A minibinder for a Rhodospirillum rubrum protein, one variant at a time

The surface this binder covers is the exposed side of a helix, largely nonpolar but edged with basic residues, together with a neighbouring loop and strand. It belongs to the uncharacterized 15.7 kDa protein in the draG 3' region of Rhodospirillum rubrum.

Target sequence: MADVLFFEKPGCRNNTRQKALLIASGHRVEAHDIRQQPWTAETLRPYFGDKPVAQWINPAAPRVKAGEVRPEALDESEALALMVKDALLIRRPLMAVGQTKTCGFDRAAVNAWIGLIAQDPGDIETCPSQATNHRCAEEPGAA

Starting minibinder, 82 residues: GEALRYVVRELSSLPLRRDRGFIRRFLRRARREVRGKSPEEERRALLALLAEFALEFFARTDDPEDEDIVMERLQRIRERLQ

Co-folded model of the target and the binder:
């Protein structure tokens, strides 16, 4: 059982399902609106670890879809500056357990990290991928 | 027992706009599933049922206010029963 800080876009169905999975797995979730946090480059940077900079950016963000922001063209300081000004650019969710901070929600990685309930065939029908075809195919944090 | 009465009270009192029927169906199932269990067995069965409830409810709800209300209360119930 972990106490998970979870930074989300309220109303995002992927984020809701991720929280439900964490709660069903025995964790406590403290959810916060990612847009209402006083992010700085320094407070954001630890969530991204060794990920390439392009993977810090939400590919479904409006400015990315519009071609205004190109994740592959950004260096670290540019990406952090953009995300501080527009939190919708941040790849969601950001999570923290104690000193460990992460970005994104990969079931295998989260299971290895803090544990998730087993994928029972009976629970697969409630999986986000089957509830809505296009929403489950989107990256976390779709605008 | 005590655990069931607590869960029933906490879930049936929720000020939901659209999802009351889902709560009622869940509580009916919970009463049936825990009948005759010892206090410890009841607590464990309720925790398992609440995990299923979380997955099913949040896959189906599309009301942000009901979502927030249920998420907060469910975590409080789980903490009490753990």
């Amino acid at each position: 059982m972990a106490d998970v800080l979870f930074f989300e876009k309220p109303g995002c169905r992927n984020n809701t399902r991720q929280k439900a999975l964490l709660i069903a797995s025995g964790h406590r979730v403290e959810a916060h609106d990612i847009r209402q946090q006083p992010w700085t480059a320094e407070t954001l940077r630890p969530y991204f670890g060794d990920k390439p900079v392009a993977q810090w950016i939400n590919p479904a963000a409006p400015r990315v879809k519009a071609g205004e922001v190109r994740p592959e063209a950004l260096d670290e300081s540019e990406a952090l500056a953009l995300m501080v000004k527009d939190a919708l650019l941040i790849r969601r969710p950001l999570m923290a357990v104690g000193q460990t901070k992460t970005c994104g929600f990969d079931r295998a990685a989260v299971n290895a990290w803090i544990g998730l309930i087993a994928q029972d065939p009976g629970d697969i029908e409630t999986c986000p991928s089957q509830a809505t075809n296009h929403r489950c195919a989107e990256e976390p944090g779709a605008a | 027992g005590e655990a069931l009465r607590y869960v029933v009270r906490e879930l049936s009192s929720l000020p939901l706009r659209r999802d009351r029927g889902f709560i009622r169906r869940f509580l009916r199932r919970a009463r049936r599933e825990v009948r005759g269990k010892s206090p410890e067995e009841e607590r464990r069965a309720l925790l398992a049922l609440l995990a299923e409830f979380a997955l099913e409810f949040f896959a189906r709800t599309d009301d942000p206010e009901d979502e927030d209300i249920v998420m907060e209360r469910l975590q409080r119930i789980r903490e009490r029963l753990q």

All structures and outcomes here come from computation rather than experiment. At the start, the binder's third helix lies against target Thr16, Ala20, Leu21 and Ala24, while its fourth runs past target Lys19 and Ile23 to Arg28 and Val29. Each variant is made from the best design so far and compared with it.

Problem: How would you tag the M71W variant: better, worse or tie?

Solution: Far worse, by prediction. Met71, in the binder's fourth helix, rests against target Lys19 and Ile23, and with tryptophan there the complex cannot be modelled reliably. A broad, rigid ring probably cannot fit where flexible methionine does. Met71 stays.

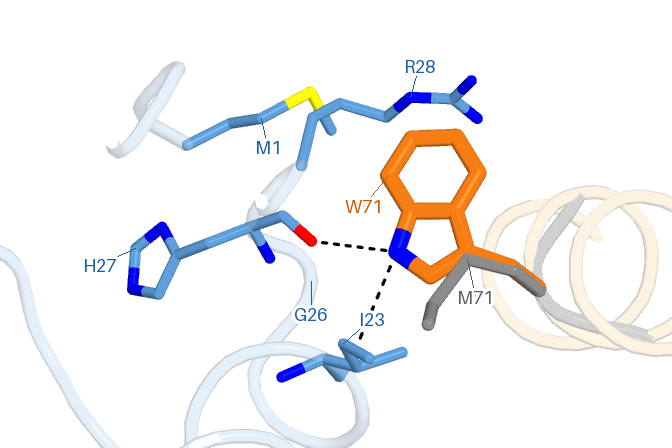
M71W near target Ile23, His27 and Arg28, with the old binder laid onto the new pose, the old side chain gray, the new one orange and target residues blue. Here and below, any dashes link polar atoms that lie close in one sampled model; some don't hold up in repeat predictions, and the text doesn't count them.

Problem: Is T61D a neutral change as far as binding goes?

Solution: No, it is predicted to be slightly beneficial. Thr61, in a binder loop, has no lasting target contact, whereas aspartate forms a salt bridge with target Arg13. Binder Glu67 meanwhile loses its hydrogen bond to target Thr16, which may limit the gain. T61D is carried forward.

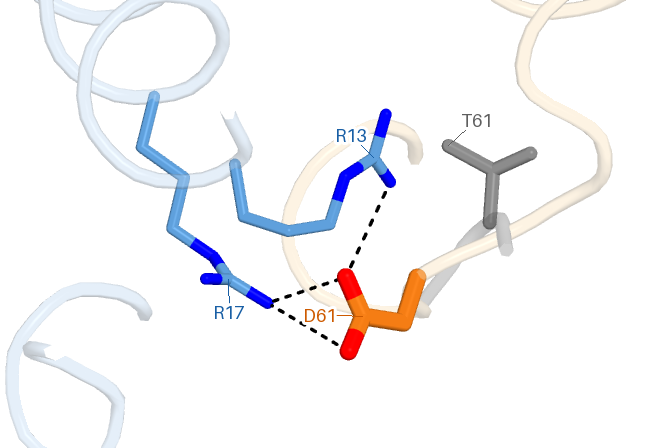
T61D with target Arg13 and Arg17, the old binder laid onto the new pose.

Problem: Would a variant with L55K and A59D lose its grip on the target?

Solution: Yes, its modelled grip loosens greatly. In the binder's third helix, Leu55 covers target Leu21 and Ala24, and Ala59 grazes target Arg17. The variant finds no convincing placement. Burying lysine's charge against nonpolar residues is a plausible cause, but either mutation could be responsible. Both are dropped.

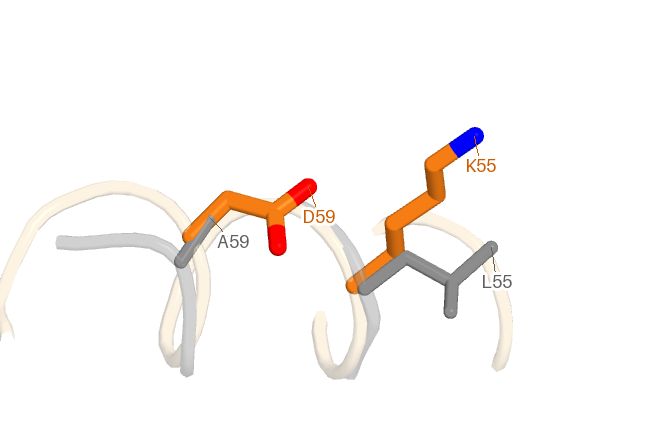
L55K and A59D, the old binder laid onto the new pose, with no target residue near enough to draw.

Problem: Do A54T and L55Y strengthen the binder's hold?

Solution: No, predicted binding gets much weaker. In the binder's third helix, Ala54 only brushes target Ala20, while threonine meets both Ala20 and Ile23. Tyrosine keeps target Leu21, gives up Ala24, reaches Ala20 and Gln119 through Pro121, and hydrogen-bonds to Arg107. Elsewhere, binder Asp68 comes near the like-charged target Glu8. The larger side chains may shift the binder into a poorer fit despite the added contacts. Neither is kept.

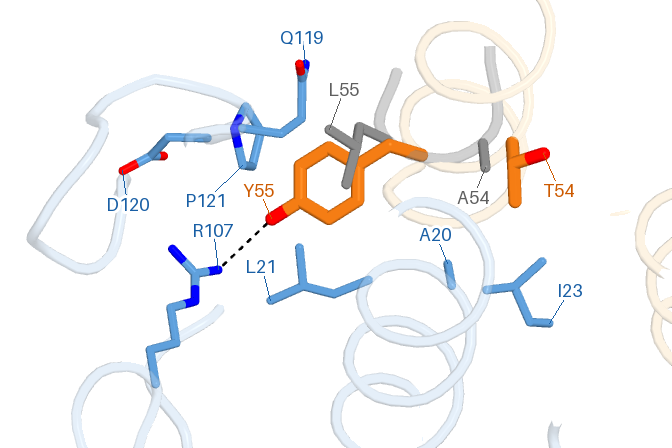
A54T and L55Y with target Ala20, Leu21, Ile23, Arg107 and Gln119 through Pro121.

Problem: Does a variant with A51S and D61N bind better or worse than the best design so far?

Solution: Better; computed binding improves. Serine keeps the contact that binder Ala51 makes from the third helix to target Ala24, and adds a hydrogen bond to that residue's backbone. Asparagine gives up the loop's salt bridge and only skims target Arg13. The new hydrogen bond could explain the gain, though this pair alone cannot show it. Both mutations go forward.

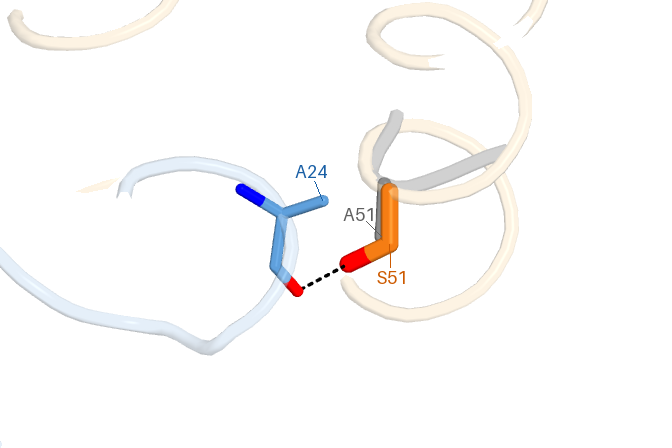
A51S beside target Ala24.

Problem: With R78W, is binding tightened or loosened?

Solution: Much loosened, by the look of the model. Arg78, in the binder's fourth helix, hydrogen-bonds to the backbone of target Ile23; tryptophan merely leans on that residue. Binder Met71 and Gln75 lose their packing against it, and Gln75 also loses its packing against target Val29. The ring seems to crowd out its neighbours. Arg78 stays.

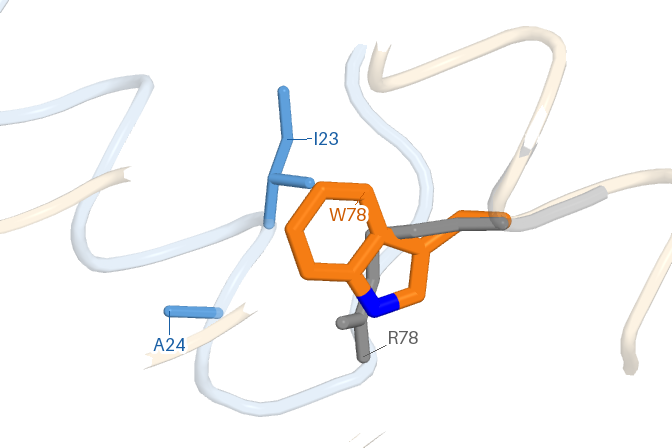
R78W with target Ile23 and Ala24, the old binder laid onto the new pose.

Problem: Better, worse or tie for K37L with E67Q?

Solution: Worse, by a wide computed margin. Binder Lys37 sits in a loop without a stable target contact, and Glu67, in the fourth helix, only grazes target Thr16. Yet the variant has no dependable bound structure. The contacts do not explain this, and both mutations are discarded.

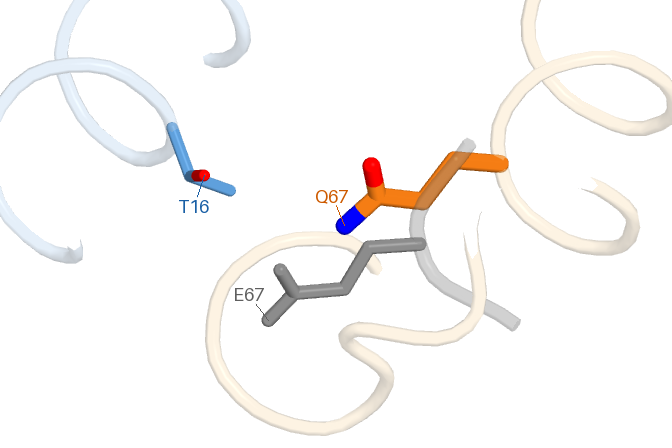
E67Q beside target Thr16.

Problem: Is the combination of F58S and Q75N neutral for binding?

Solution: No, it is predicted to be very detrimental. Phe58, in the binder's third helix, covers target Thr16 and Ala20. Gln75, in the fourth, lies against target Ile23 and Val29 and hydrogen-bonds to the Val29 backbone. With both shortened, no credible complex emerges. Lost nonpolar cover, lost reach or both may be responsible. Neither mutation is kept.

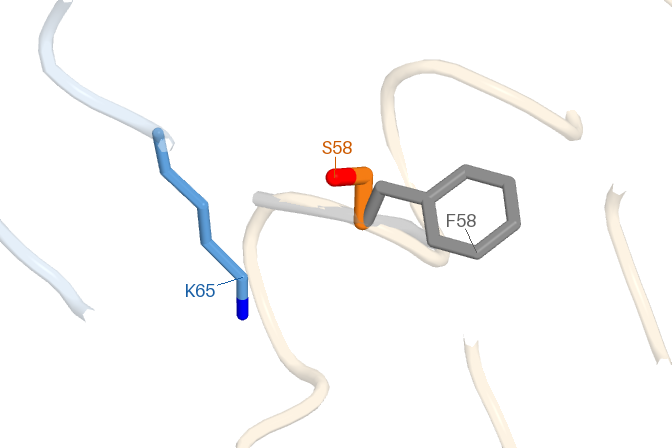
F58S with target Lys65, the old binder laid onto the new pose.

Problem: Would the L55E variant lose its grip?

Solution: Yes, its grip is expected to loosen sharply. Binder Leu55 now nestles among target Leu21, Ala24 and Ile117, and glutamate leaves the binder's position uncertain. This greasy patch presumably cannot repay the cost of stripping water from a charge, which also fits the earlier lysine variant. Leu55 stays.

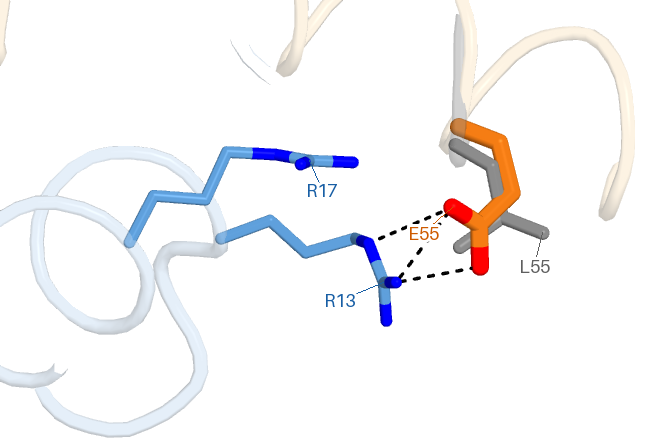
L55E with target Arg13 and Arg17, the old binder laid onto the new pose.

Problem: Do Q75R and E79R strengthen the hold on the target?

Solution: No, computed binding becomes far weaker. These fourth-helix residues hold the target's strand, Gln75 through the backbone of target Val29 and Glu79 through a salt bridge with target Arg28. The variant cannot be placed with confidence. Repulsion from Arg28 and loss of the backbone bond are both plausible causes. Both mutations are dropped.

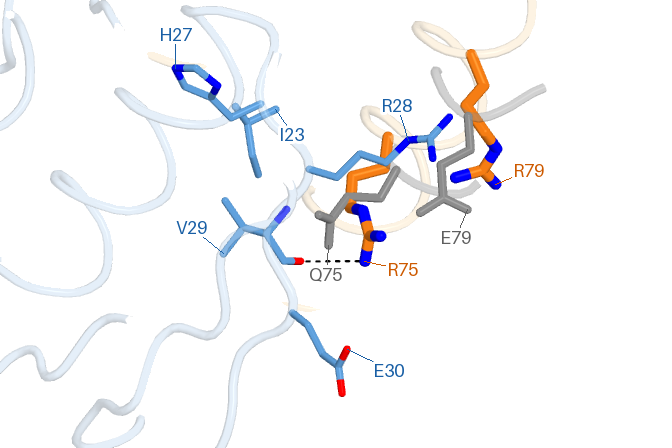
Q75R and E79R with target Ile23 and His27 through Glu30.

Problem: Does the R5A variant bind better or worse than the best design so far?

Solution: Neither; the prediction is about the same. This position in the binder's first helix makes no consistent target contact with either side chain. Some contacts shift elsewhere, with no evident net effect. Arg5 is retained.

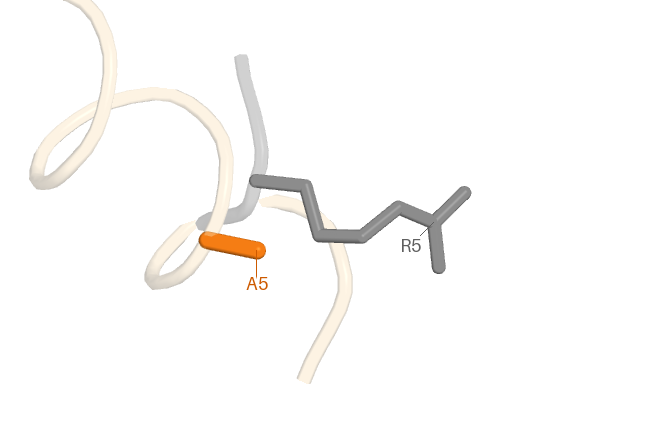
R5A, with no target residue near enough to draw.

Problem: With E67S, is binding tightened or loosened?

Solution: Slightly tightened, going by the model. Glutamate and serine at this fourth-helix position both just brush target Thr16, so the contacts offer no clear reason. E67S joins the best design so far.

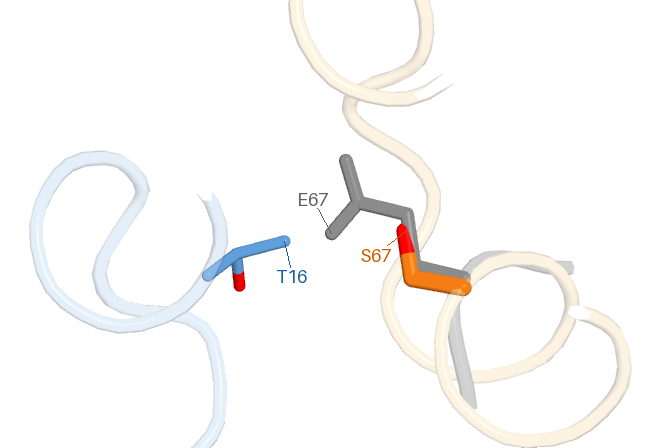
E67S beside target Thr16.

Problem: Which tag suits R60F with N61D: better, worse or tie?

Solution: Worse, as computed. Binder Arg60, ending the third helix, and Asn61 have no persistent target contacts. Phenylalanine reaches target Pro128 and Arg135, while aspartate scarcely meets target Arg13. Binder Glu52 also comes near target Asp123, and that repulsion may offset the new packing. The pair is set aside.

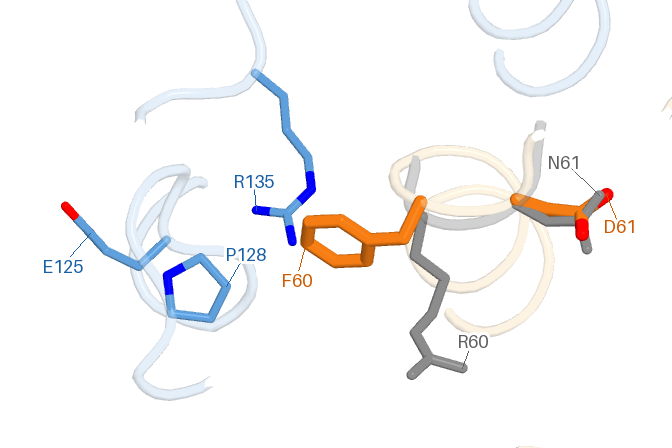
R60F and N61D with target Glu125, Pro128 and Arg135, the old binder laid onto the new pose.

Problem: Is N61D alone a neutral change?

Solution: Yes, it is predicted to be about neutral. Aspartate restores the salt bridge with target Arg13, but binder Asp62 loses its contact there and binder Met71 loses target Ala20, perhaps an even trade. Asn61 stays. This tie points to R60F as the liability in the previous variant. It also suggests that A51S drove the earlier gain, though the background now differs.

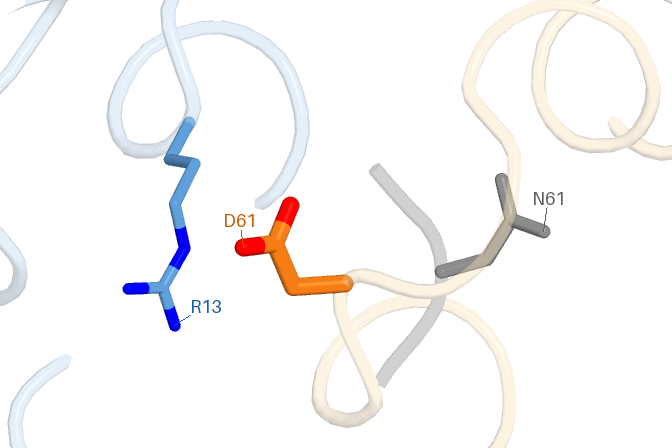
N61D beside target Arg13.

Problem: If the S51I variant were made, would it lose its grip?

Solution: Yes, its predicted grip loosens greatly. Binder Ser51 sits against target Ala24 and hydrogen-bonds to its backbone; with isoleucine, no trustworthy arrangement appears. The branched side chain lacks the hydroxyl and is probably too bulky for a spot that accepts alanine or serine. Ser51 stays.

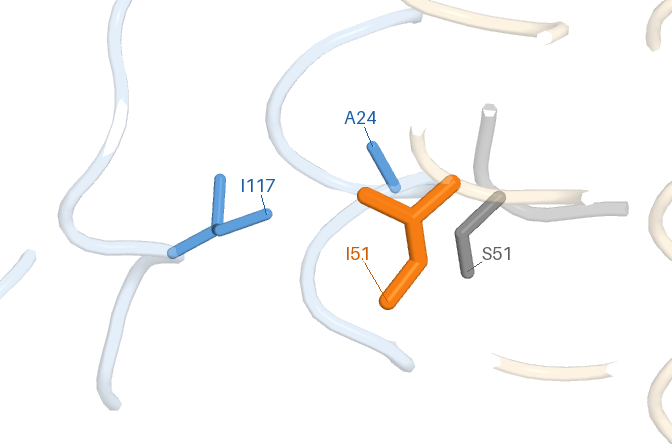
S51I with target Ala24 and Ile117.

The best design overall carries A51S, T61N and E67S. It is predicted to bind far better than the start, with moderate confidence in its modelled interface.

Final sequence: GEALRYVVRELSSLPLRRDRGFIRRFLRRARREVRGKSPEEERRALLALLSEFALEFFARNDDPEDSDIVMERLQRIRERLQ

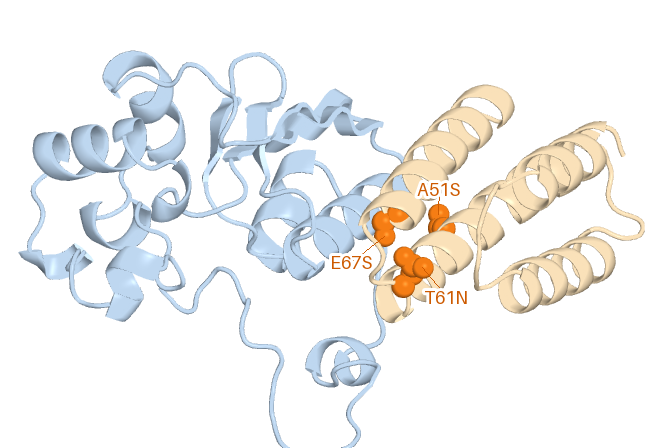
The final complex, with the target pale blue, the binder pale orange and the side chains that differ from the start as orange spheres.

For this target, the predictions favor a nonpolar centre of closely fitting side chains: binder Leu55 on target Leu21, Ala24 and Ile117, binder Phe58 on target Thr16 and Ala20, and flexible binder Met71 on target Lys19, Ala20 and Ile23. Around it they favor hydrogen bonds to the target's backbone, from a small serine at binder position 51 and the longer Gln75 and Arg78, plus an acid at 79 facing target Arg28. Positions 58, 75 and 79 were changed only in pairs, so their individual importance is less certain.

At the binder's rim, serine is slightly preferred to glutamate at 67, and asparagine or aspartate serves at 61. The predictions disfavor charge at 55, extra bulk at 51, 71 or 78, and probably phenylalanine at 60. A larger side chain that adds contacts can still lower predicted binding, so watch what it displaces.